The target was pyrimidine/purine nucleoside phosphorylase from Geobacter sp.

Target sequence: MSEFNNVSVVKEANIYFDGKVTSRTVIFPDGSRKTLGVMLPGEYTFNTGSAELMEILSGEMTVVLPGSPDPVAIKGGEAFEVPENASFKVNVTAVSDYICSFL

Starting antibody Fv, numbered sequentially along each chain: VH: QVQLVQSGAEVKKPGSSVKVSCKASGGTYSQYRVSWVRQAPGQGLEYLGWIYFNFDVTKYNEKFKGRVTITADKSTSTAYMELSSLRSEDTAVYYCARTPIVYSSGSKDLDYWGQGTMVTVSS VL: DVVMTQSPLSLPVTLGQPASISCRSSQSLLASYGENDLYWFQQRPGQSPRRLIYKVSNRASGVPDRFSGSGSGTDFTLKISRVEAEDVGVYYCMQRLKFPPTFGQGTKLEIK

This is the structural model for those sequences.
Amino acid sequence: MSEFNNVSVVKEANIYFDGKVTSRTVIFPDGSRKTLGVMLPGEYTFNTGSAELMEILSGEMTVVLPGSPDPVAIKGGEAFEVPENASFKVNVTAVSDYICSFL
Amino acid sequence: QVQLVQSGAEVKKPGSSVKVSCKASGGTYSQYRVSWVRQAPGQGLEYLGWIYFNFDVTKYNEKFKGRVTITADKSTSTAYMELSSLRSEDTAVYYCARTPIVYSSGSKDLDYWGQGTMVTVSS
Amino acid sequence: DVVMTQSPLSLPVTLGQPASISCRSSQSLLASYGENDLYWFQQRPGQSPRRLIYKVSNRASGVPDRFSGSGSGTDFTLKISRVEAEDVGVYYCMQRLKFPPTFGQGTKLEIK
């Protein structure tokens, strides 16, 4: 089981889509941040400010990435990048545990 | 099976521009970033920048700010790198390479490289 | 930029003997969940670079098991357990944690 050490955790949760997507923000000593969260089954559209890395620790979904209409299957142990100032669509088919890093 | 095929060698004068192409054969760039790296004669490797092939988002090494432009042509699966205001120190072999944007365990970064394009800048 | 420093820069090795190449970064490469974004490339004479090791210790497809990588933080090592004639070339470490990706100066491996 992997863990983050020596971090600050923001006490207030991030809540999206009526609670179907949630996360907690973790702040590292270098000032960078990640969000650790859960997505329940459902369809979601996300927008990026900065580029993001989405790591899926467990679960199952399909993702429509910028510039391609074709869904990509993503499961636990896989990850995908999304460029800055873009959007991506996910169809979560199993409860999914994720980490989002801001690049 | 996948090959990145680059355009041929070029000889250029100082102050001019060069545009190098990099075409995927036996594969695609649709879920990849394409990176450009150069190597001056007898020297190490230097990163120029990248493009998200399907979205036209780029990022450039600040060292080359204003001189490098990276573009993509989705219809031909070809990426381009243009370097302007050429100087003699820009003489190098220019490589393209690809990086997946969807990762499975074990499959990462710069997995295929082009053959290189020699660009010579001389008076 | 993150400075990558390789040692040695020239590495003459007797055929069949082990070789070891050191790579040190000016900053820790552990800072993000991309983990240690440290890579090794091999460039044989007259060829393009090819990926040997990704994320410190994982061999790329088709790379013989005599190649291994280790390390963390700022100190990383590439080892070849028994050098073969085909291993002649220049070896580069590269970091991708901080943009721009940067390479070490290269280590030229030769058979003496």
């Amino acid at each position: 089981m992997s863990e983050f050490n020596n971090v600050s955790v923001v006490k207030e949760a991030n809540i999206y889509f009526d609670g179907k997507v949630t996360s907690r923000t973790v702040i590292f000593p270098d000032g960078s941040r990640k969000t650790l969260g859960v997505m329940l089954p459902g369809e979601y559209t996300f927008n990026t400010g900065s580029a993001e890395l989405m790591e899926i620790l467990s679960g199952e979904m399909t993702v429509v990435l910028p510039g391609s209409p074709d869904p990509v299957a993503i499961k636990g142990g896989e990850a995908f990048e999304v460029p800055e100032n873009a959007s991506f669509k996910v169809n979560v088919t199993a409860v999914s545990d994720y980490i989002c890093s801001f690049l | 099976q996948v090959q990145l095929v680059q355009s041929g060698a070029e000889v250029k004068k100082p102050g001019s521009s060069v545009k190098v192409s990099c075409k995927a054969s036996g594969g695609t760039y649709s879920q990849y970033r394409v990176s450009w790296v150069r190597q001056a004669p007898g020297q190490g490797l230097e990163y120029l920048g990248w493009i998200y092939f399907n979205f036209d988002v780029t990022k450039y090494n600040e060292k080359f700010k204003g001189r490098v432009t990276i573009t993509a042509d989705k219809s031909t699966s070809t990426a381009y790198m243009e370097l302007s205001s050429l100087r003699s120190e820009d003489t190098a072999v220019y490589y393209c390479a690809r990086t997946p944007i969807v990762y499975s365990s074990g499959s990462k970064d710069l997995d295929y490289w082009g053959q290189g394009t020699m660009v010579t800048v001389s008076s | 930029d993150v400075v990558m420093t390789q040692s040695p820069l020239s590495l003459p090795v007797t055929l069949g003997q082990p070789a070891s190449i050191s790579c040190r970064s000016s900053q820790s490469l552990l800072a993000s969940y991309g983990e240690n974004d440290l890579y090794w490339f091999q460039q044989r004479p007259g060829q393009s670079p090819r990926r040997l090791i990704y994320k410190v210790s994982n061999r790329a497809s088709g790379v013989p098991d005599r190649f291994s990588g280790s390390g963390s933080g700022t100190d990383f090592t590439l080892k070849i357990s028994r050098v073969e004639a085909e291993d002649v070339g220049v070896y580069y470490c590269m970091q991708r944690l901080k943009f721009p990706p940067t390479f070490g100066q290269g280590t030229k491996l030769e058979i003496k």

Every structure and outcome described here was computed, and none was measured.

## Round 1: light Ser32

The change p.Ser32Gln lengthened a polar side chain in light CDR1. The starting design, which served as the first reference, could not be placed reliably on the target, so the serine's contacts were unknown. Introduced into the binder, the change gave a predicted affinity that was conserved, and it was not kept. The variant's placement was also uncertain, leaving no contacts to interpret.

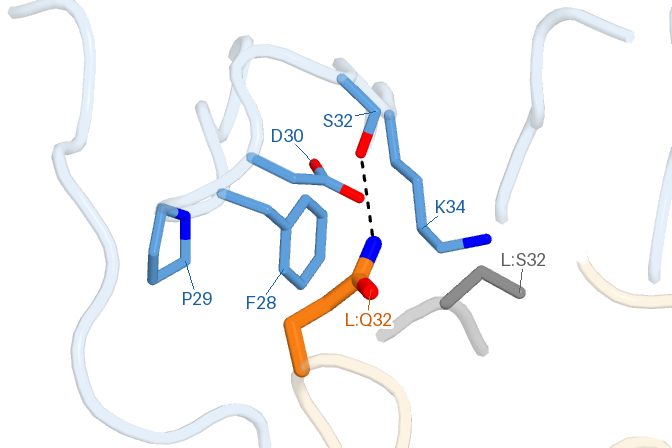
Light p.Ser32Gln near target Phe28, Pro29, Asp30, Ser32 and Lys34, with the old binder overlaid on the new pose, the old side chain gray, the new one orange and target residues blue. The close-ups each come from a single predicted structure, whose polar contacts are dashed; the description keeps to bonds found in a majority of the models.

## Round 2: heavy Ile101

In heavy CDR3, p.Ile101Phe exchanged a branched aliphatic side chain, its partners unknown, for an aromatic ring. With this change, the computed affinity for the target probably fell, and isoleucine stayed. No dependable pose emerged. Since both residues are hydrophobic, any penalty may have come from the ring's size or shape.

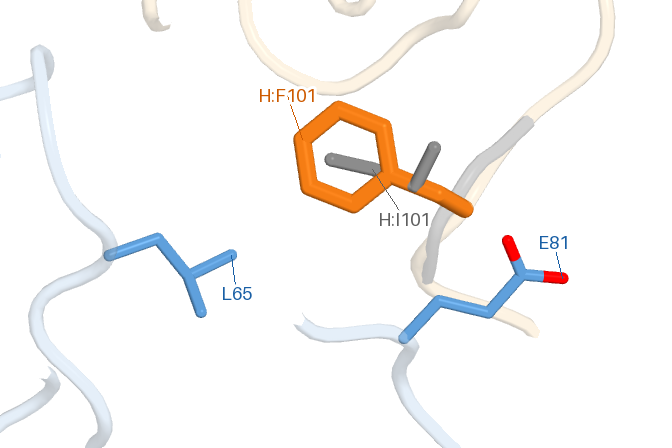
Heavy p.Ile101Phe with target Leu65 and Glu81.

## Round 3: heavy Gln31

The change p.Gln31Asn shortened an amide side chain in heavy CDR1 by one methylene. No contacts could be assigned to the glutamine. The binder ended up binding better in the prediction, and this variant became the reference. It now had a credible pose, in which heavy Asn31 grazed target Leu65, Ser68 and Val72. The shorter amide may have fitted more easily beside the target loop carrying the first two of these.

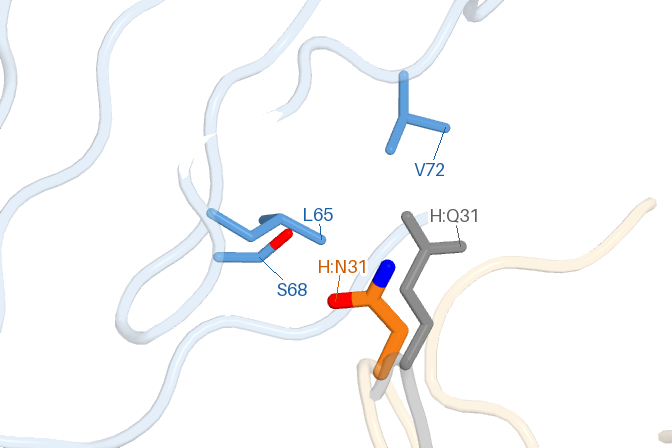
Heavy p.Gln31Asn with target Leu65, Ser68 and Val72.

## Round 4: heavy Phe55

Heavy Phe55, in CDR2, rested against the target loop residues Pro66, Pro83 and Ala86, and p.Phe55Arg replaced its ring with a long, positively charged side chain. As far as predicted binding went, the change was neutral, and the reference stood. The variant could not be positioned with confidence, so contacts did not explain why the ring was dispensable.

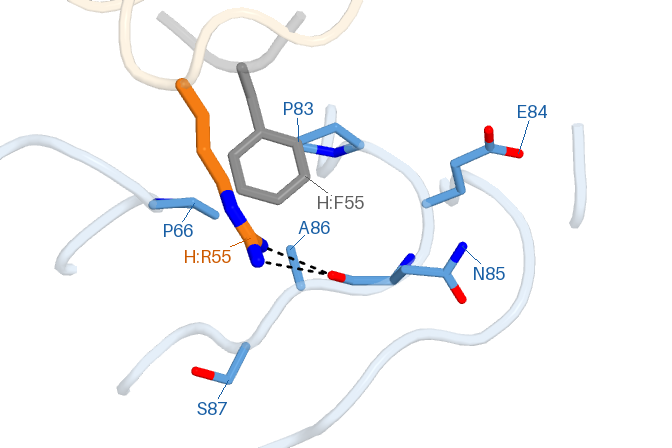
Heavy p.Phe55Arg with target Pro66 and Pro83 through Ser87.

## Round 5: heavy Thr99

The change p.Thr99Arg lay near the start of heavy CDR3, where threonine made no consistent contact with the target. The result was predicted to be a better binder than the reference and took its place. Heavy Arg99 formed a salt bridge with target Glu81, while heavy Ile101 stopped packing against that glutamate. Arginine probably helped by carrying a positive charge to a carboxylate that threonine could not reach.

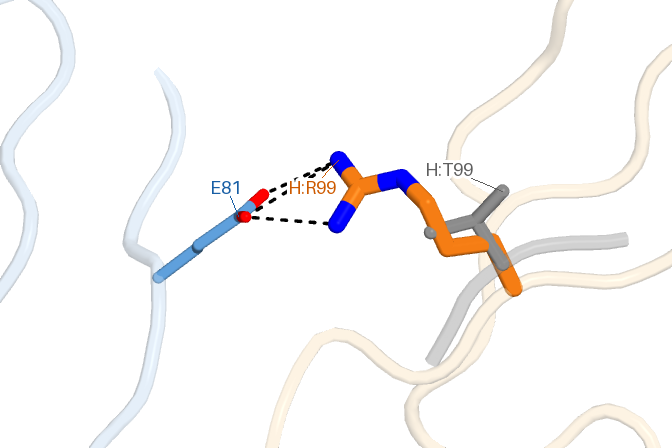
Heavy p.Thr99Arg with target Glu81.

## Round 6: heavy Ile101

In the reference, heavy Ile101 shared a backbone-to-backbone hydrogen bond with target Glu81, a strand residue. Introduced at this position, p.Ile101His gave a predicted affinity that was severely compromised, and it was dropped. The binder no longer had a well-defined pose. Histidine offers the same backbone groups, so its polar ring may have disturbed the local fit that held those groups against the strand.

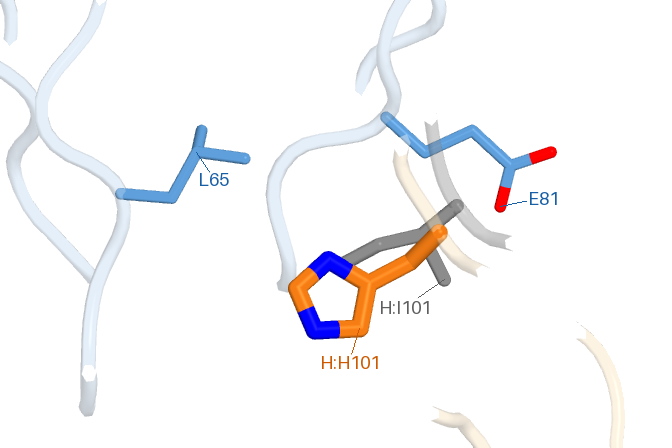
Heavy p.Ile101His with target Leu65 and Glu81.

## Round 7: heavy Asn54

Heavy Asn54, in CDR2, only brushed target Pro66, Gly67 and Ser68, and p.Asn54Gln extended it by one methylene. With this change, the modelled affinity fell sharply, so asparagine was retained. No trustworthy pose remained to show why. Because the amide was preserved, the added reach or flexibility was the likely problem, even at a position making such light contact.

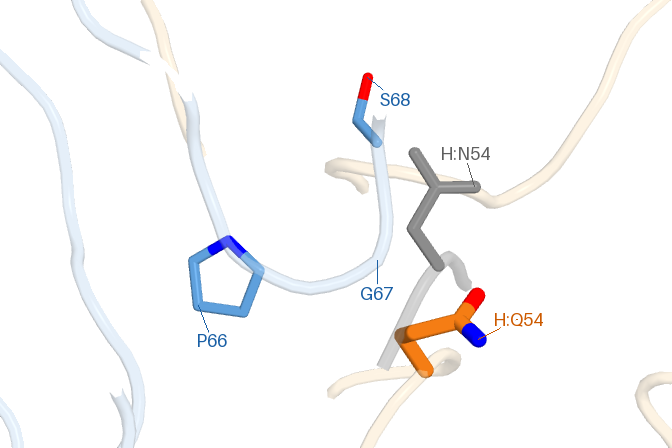
Heavy p.Asn54Gln with target Pro66, Gly67 and Ser68.

## Round 8: heavy Phe55

The change p.Phe55Glu put a carboxylate in place of the heavy CDR2 ring that lay against target Pro66, Pro83 and Ala86. In the model, the binder ended up binding about as well as before, and the reference kept phenylalanine.

Heavy Glu55 still packed against target Pro66 and hydrogen-bonded to the backbone of target Gly67. Heavy Tyr52, Asn54 and Lys74 gained hydrogen bonds to the target backbone at Glu81, Pro66 and Gly67, respectively, while light Tyr33 lost its packing with target Lys34. New polar contacts may have offset the lost nonpolar ones.

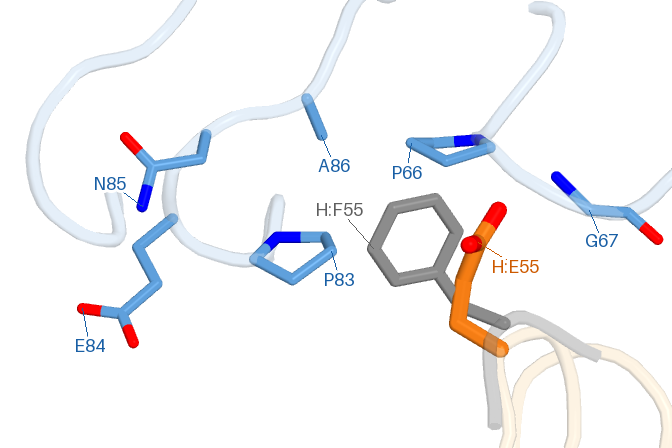
Heavy p.Phe55Glu with target Pro66, Gly67 and Pro83 through Ala86.

## Round 9: heavy Asn54

The change p.Asn54Trp placed a bulky indole where heavy Asn54 skimmed the target loop from Pro66 to Ser68. For predicted binding it was detrimental, and it was not carried forward. The tryptophan made only a glancing contact with target Gly67. Heavy Ser30 gained packing and a hydrogen bond with target Ser68, and heavy Ile101 packed against target Glu81, but heavy Tyr52 came away from target Pro83. The ring seemed to shift its neighbours while contributing little itself.

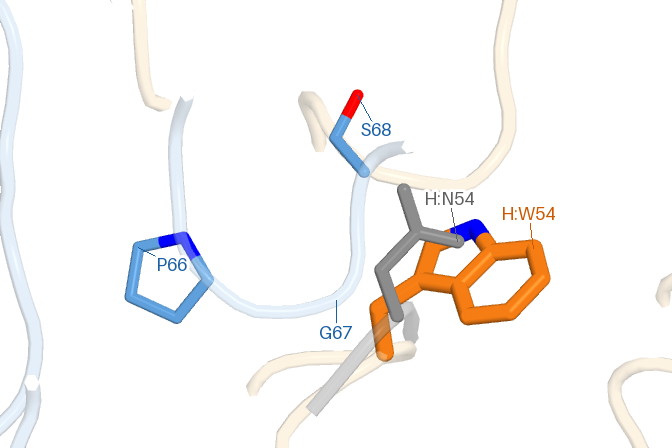
Heavy p.Asn54Trp with target Pro66, Gly67 and Ser68.

## Round 10: heavy Asn54

Beside that same lightly touched target loop, heavy p.Asn54Leu swapped the amide for a nonpolar group of similar shape. The variant was predicted to be a poorer binder than the reference and was set aside. Its placement was unresolved. Taken with glutamine and tryptophan, leucine suggested that this position needed a side chain both short and polar.

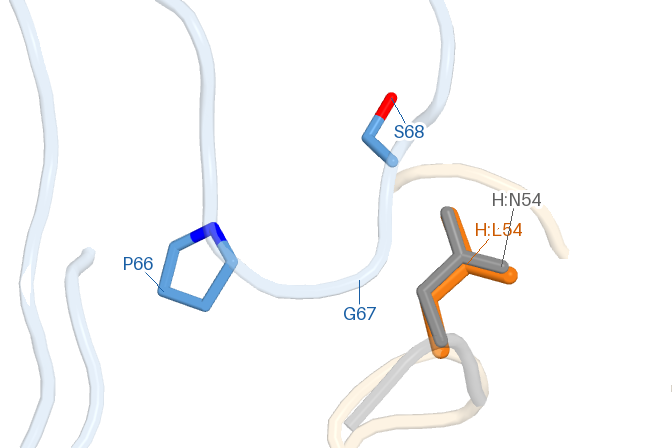
Heavy p.Asn54Leu with target Pro66, Gly67 and Ser68.

## Round 11: heavy Ile101

The change p.Ile101Asn put a small polar side chain on the heavy CDR3 residue whose backbone paired with target Glu81. Once introduced, it gave a computed affinity that was greatly compromised, and isoleucine remained. No reliable pose was obtained. Both polar replacements had fared badly, whereas phenylalanine, on an earlier reference, had been only a probable loss. This pointed to a preference for a hydrophobic side chain, perhaps an aliphatic one.

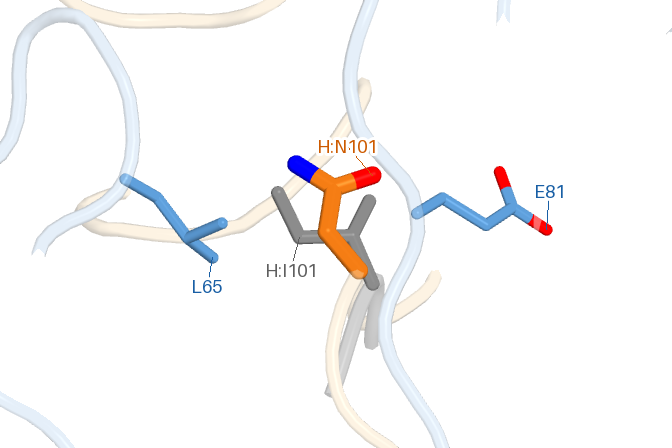
Heavy p.Ile101Asn with target Leu65 and Glu81.

## Round 12: light Ala31

In light CDR1, p.Ala31Gly removed a methyl group from a residue with no lasting target contact. With it, the predicted affinity probably fell, and the reference was unchanged. Glycine did not engage the target either. Heavy Asn54 and Lys74 gained hydrogen bonds to the backbone of target Gly67, and heavy Ile101 packed against target Glu81. These gains did not explain a decline, though glycine may have loosened its own loop.

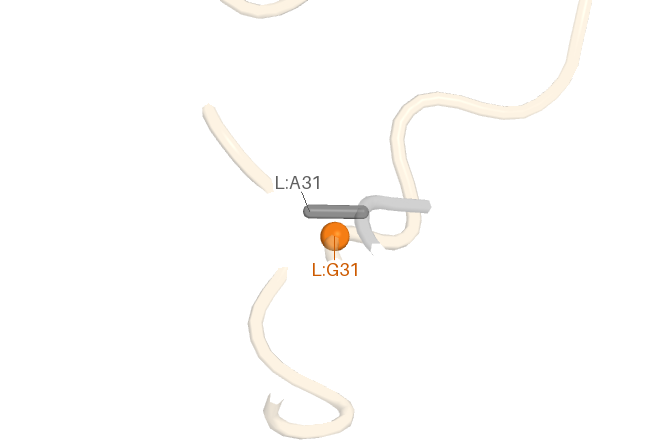
Light p.Ala31Gly, with no target residue near enough to draw.

## Round 13: heavy Asn31

Heavy Asn31 made faint contact with target Leu65 and Val72 in the reference, and p.Asn31Tyr gave this CDR1 position a large phenolic ring. The binder ended up binding worse in the prediction, so asparagine stayed.

The tyrosine packed against target Leu65, Ser68 and Val72 and hydrogen-bonded to target Ser68 and the backbone of target Asp70. Further hydrogen bonds joined heavy Ser105 to the target Gly77 backbone, and the light Ser32 backbone to target Asp30. Heavy Ile101 gained packing against target Glu81 as heavy Tyr103 lost it. That loss, or the cost of accommodating the ring, may have outweighed the gains, but the contacts alone did not settle it.

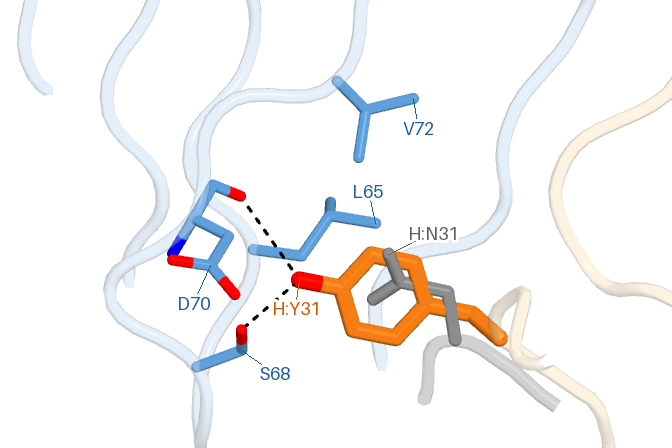
Heavy p.Asn31Tyr with target Leu65, Ser68, Asp70 and Val72.

## Round 14: heavy Tyr29

The change p.Tyr29Asp put a small acid in place of a heavy CDR1 aromatic residue that had no stable target partner. As far as modelled binding went, it was detrimental and was discarded. Aspartate found no partner either. Heavy Tyr52 and Ile101 gained packing with target Glu81, and heavy Asn54 hydrogen-bonded to the target Gly67 backbone, while heavy Tyr103 and light Tyr33 lost packing with target Glu81 and Lys34, respectively. Heavy Tyr29 may have supported the shape of its loop from within the antibody.

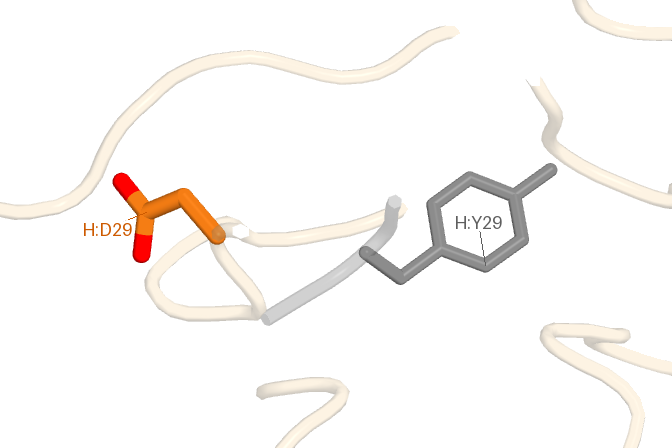
Heavy p.Tyr29Asp, with the old binder overlaid on the new pose and no target residue close enough to show.

## Round 15: heavy Ser30

Heavy Ser30, also in CDR1, made no persistent target contact, and p.Ser30Asn exchanged its hydroxyl for an amide. The variant was computed to be a better binder than the reference and replaced it. Heavy Asn30 hydrogen-bonded to target Ser68. Its slightly longer reach probably let it meet the target loop without disturbing other contacts.

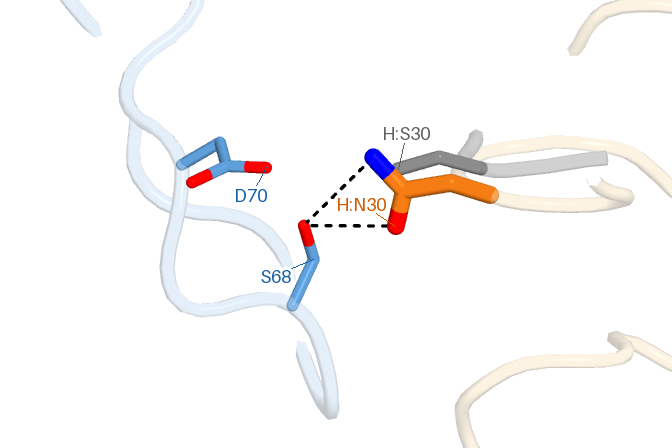
Heavy p.Ser30Asn with target Ser68 and Asp70.

## Round 16: light Arg96

In light CDR3, p.Arg96Glu reversed the charge of a residue with no regular target contact. Introduced into the binder, it left the predicted affinity conserved and was not adopted. The new glutamate also stayed unengaged. Heavy Asn31 and Asn54 gained hydrogen bonds to target Ser68, and heavy Asn54 shifted its packing there from target Gly67. Heavy Arg33 lost its salt bridge to target Glu81, and heavy Tyr52 its packing with target Pro83. These indirect gains and losses may have cancelled.

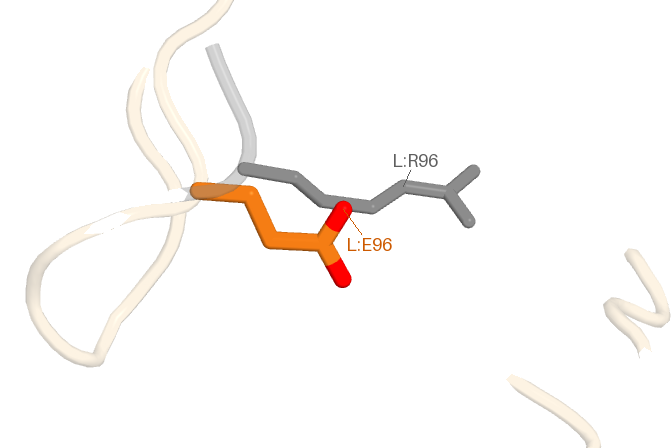
Light p.Arg96Glu, with no target residue within drawing distance.

## Round 17: heavy Asp109

The change p.Asp109Asn removed a negative charge from heavy CDR3, at a position without sustained target contact. With it, the expected affinity stayed about where it was, and the reference held. Asparagine likewise had no target partner, but heavy Lys108 formed a salt bridge with target Glu81, and light Tyr33 packed against target Phe4. An extra positive partner may have added little to a glutamate already paired with arginines.

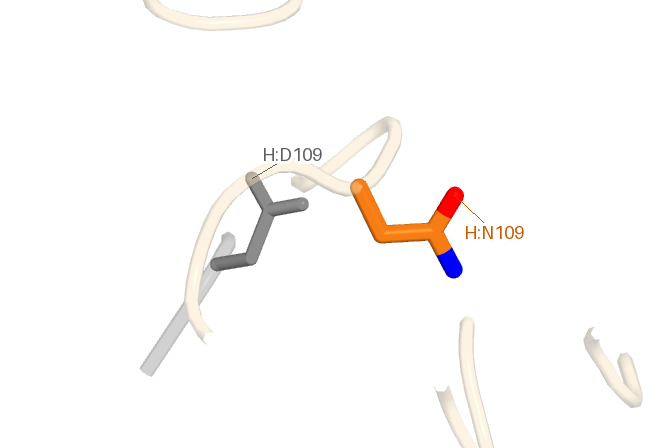
Heavy p.Asp109Asn, with the old binder overlaid on the new pose and no target residue near enough to draw.

## Round 18: heavy Tyr103

Heavy Tyr103, in CDR3, paired backbones with target Ala79, lay against target Ala79 and Glu81, and hydrogen-bonded to that glutamate. The change p.Tyr103Met substituted a flexible thioether side chain. The binder ended up binding far worse in the model, and tyrosine was kept. No convincing pose survived. Methionine has neither a flat ring nor a hydroxyl, and either loss could have mattered on this strand.

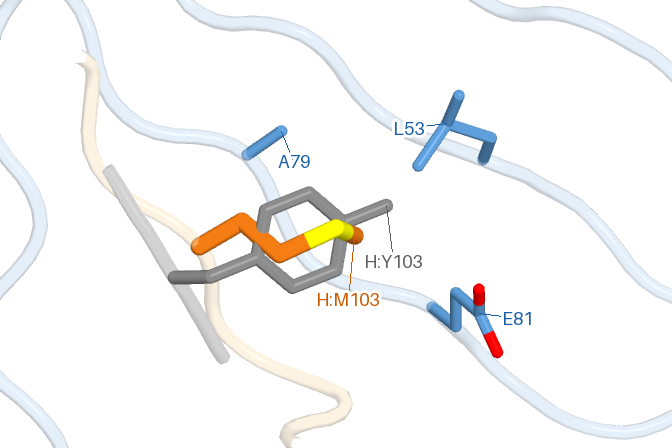
Heavy p.Tyr103Met with target Leu53, Ala79 and Glu81.

## What the predictions favored

The best design overall came from round 15. It carried heavy p.Ser30Asn/p.Gln31Asn/p.Thr99Arg and was predicted to bind far better than the start, with an interface modelled at moderate confidence.

Final sequence: VH: QVQLVQSGAEVKKPGSSVKVSCKASGGTYNNYRVSWVRQAPGQGLEYLGWIYFNFDVTKYNEKFKGRVTITADKSTSTAYMELSSLRSEDTAVYYCARRPIVYSSGSKDLDYWGQGTMVTVSS VL: DVVMTQSPLSLPVTLGQPASISCRSSQSLLASYGENDLYWFQQRPGQSPRRLIYKVSNRASGVPDRFSGSGSGTDFTLKISRVEAEDVGVYYCMQRLKFPPTFGQGTKLEIK

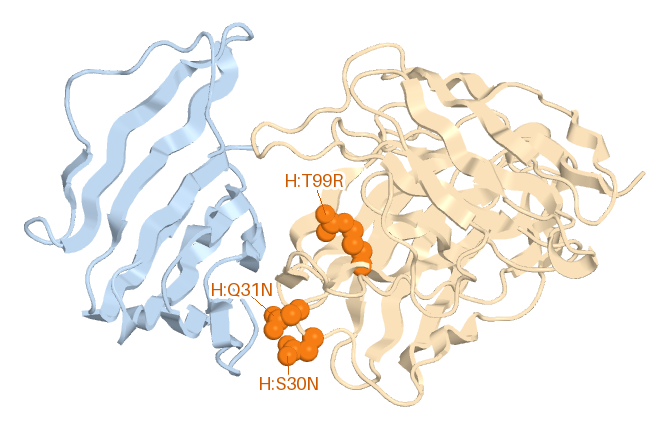
The whole final complex, with the target pale blue, the binder pale orange and side chains that differ from the start as orange spheres.

The predictions favored a heavy CDR3 laid along the target's strand, with heavy Ile101, Tyr103 and Ser105 pairing backbones with target Glu81, Ala79 and Gly77, respectively. Heavy Val102 and Ser104 added packing against target Val72 and Glu78. The preferred heavy-chain residues were a branched hydrophobic one at 101, against target Leu65, tyrosine at 103, and arginine at 99, which joined heavy Arg33 in salt bridges to target Glu81.

Along the target loop from Leu65 to Ser68, the models preferred short amides, with asparagine at heavy 30, 31 and 54. Heavy Tyr52, Phe55 and Val57 covered target Pro83, although heavy 55 also tolerated either charge. None of the light-chain changes tried brought a gain.

The predictions argued against polar residues and probably phenylalanine at heavy 101, larger side chains at heavy 31, longer or nonpolar ones at heavy 54, and probably glycine at light 31. They also disfavored giving up heavy Tyr103 or Tyr29, even though the latter had no steady contact with the target.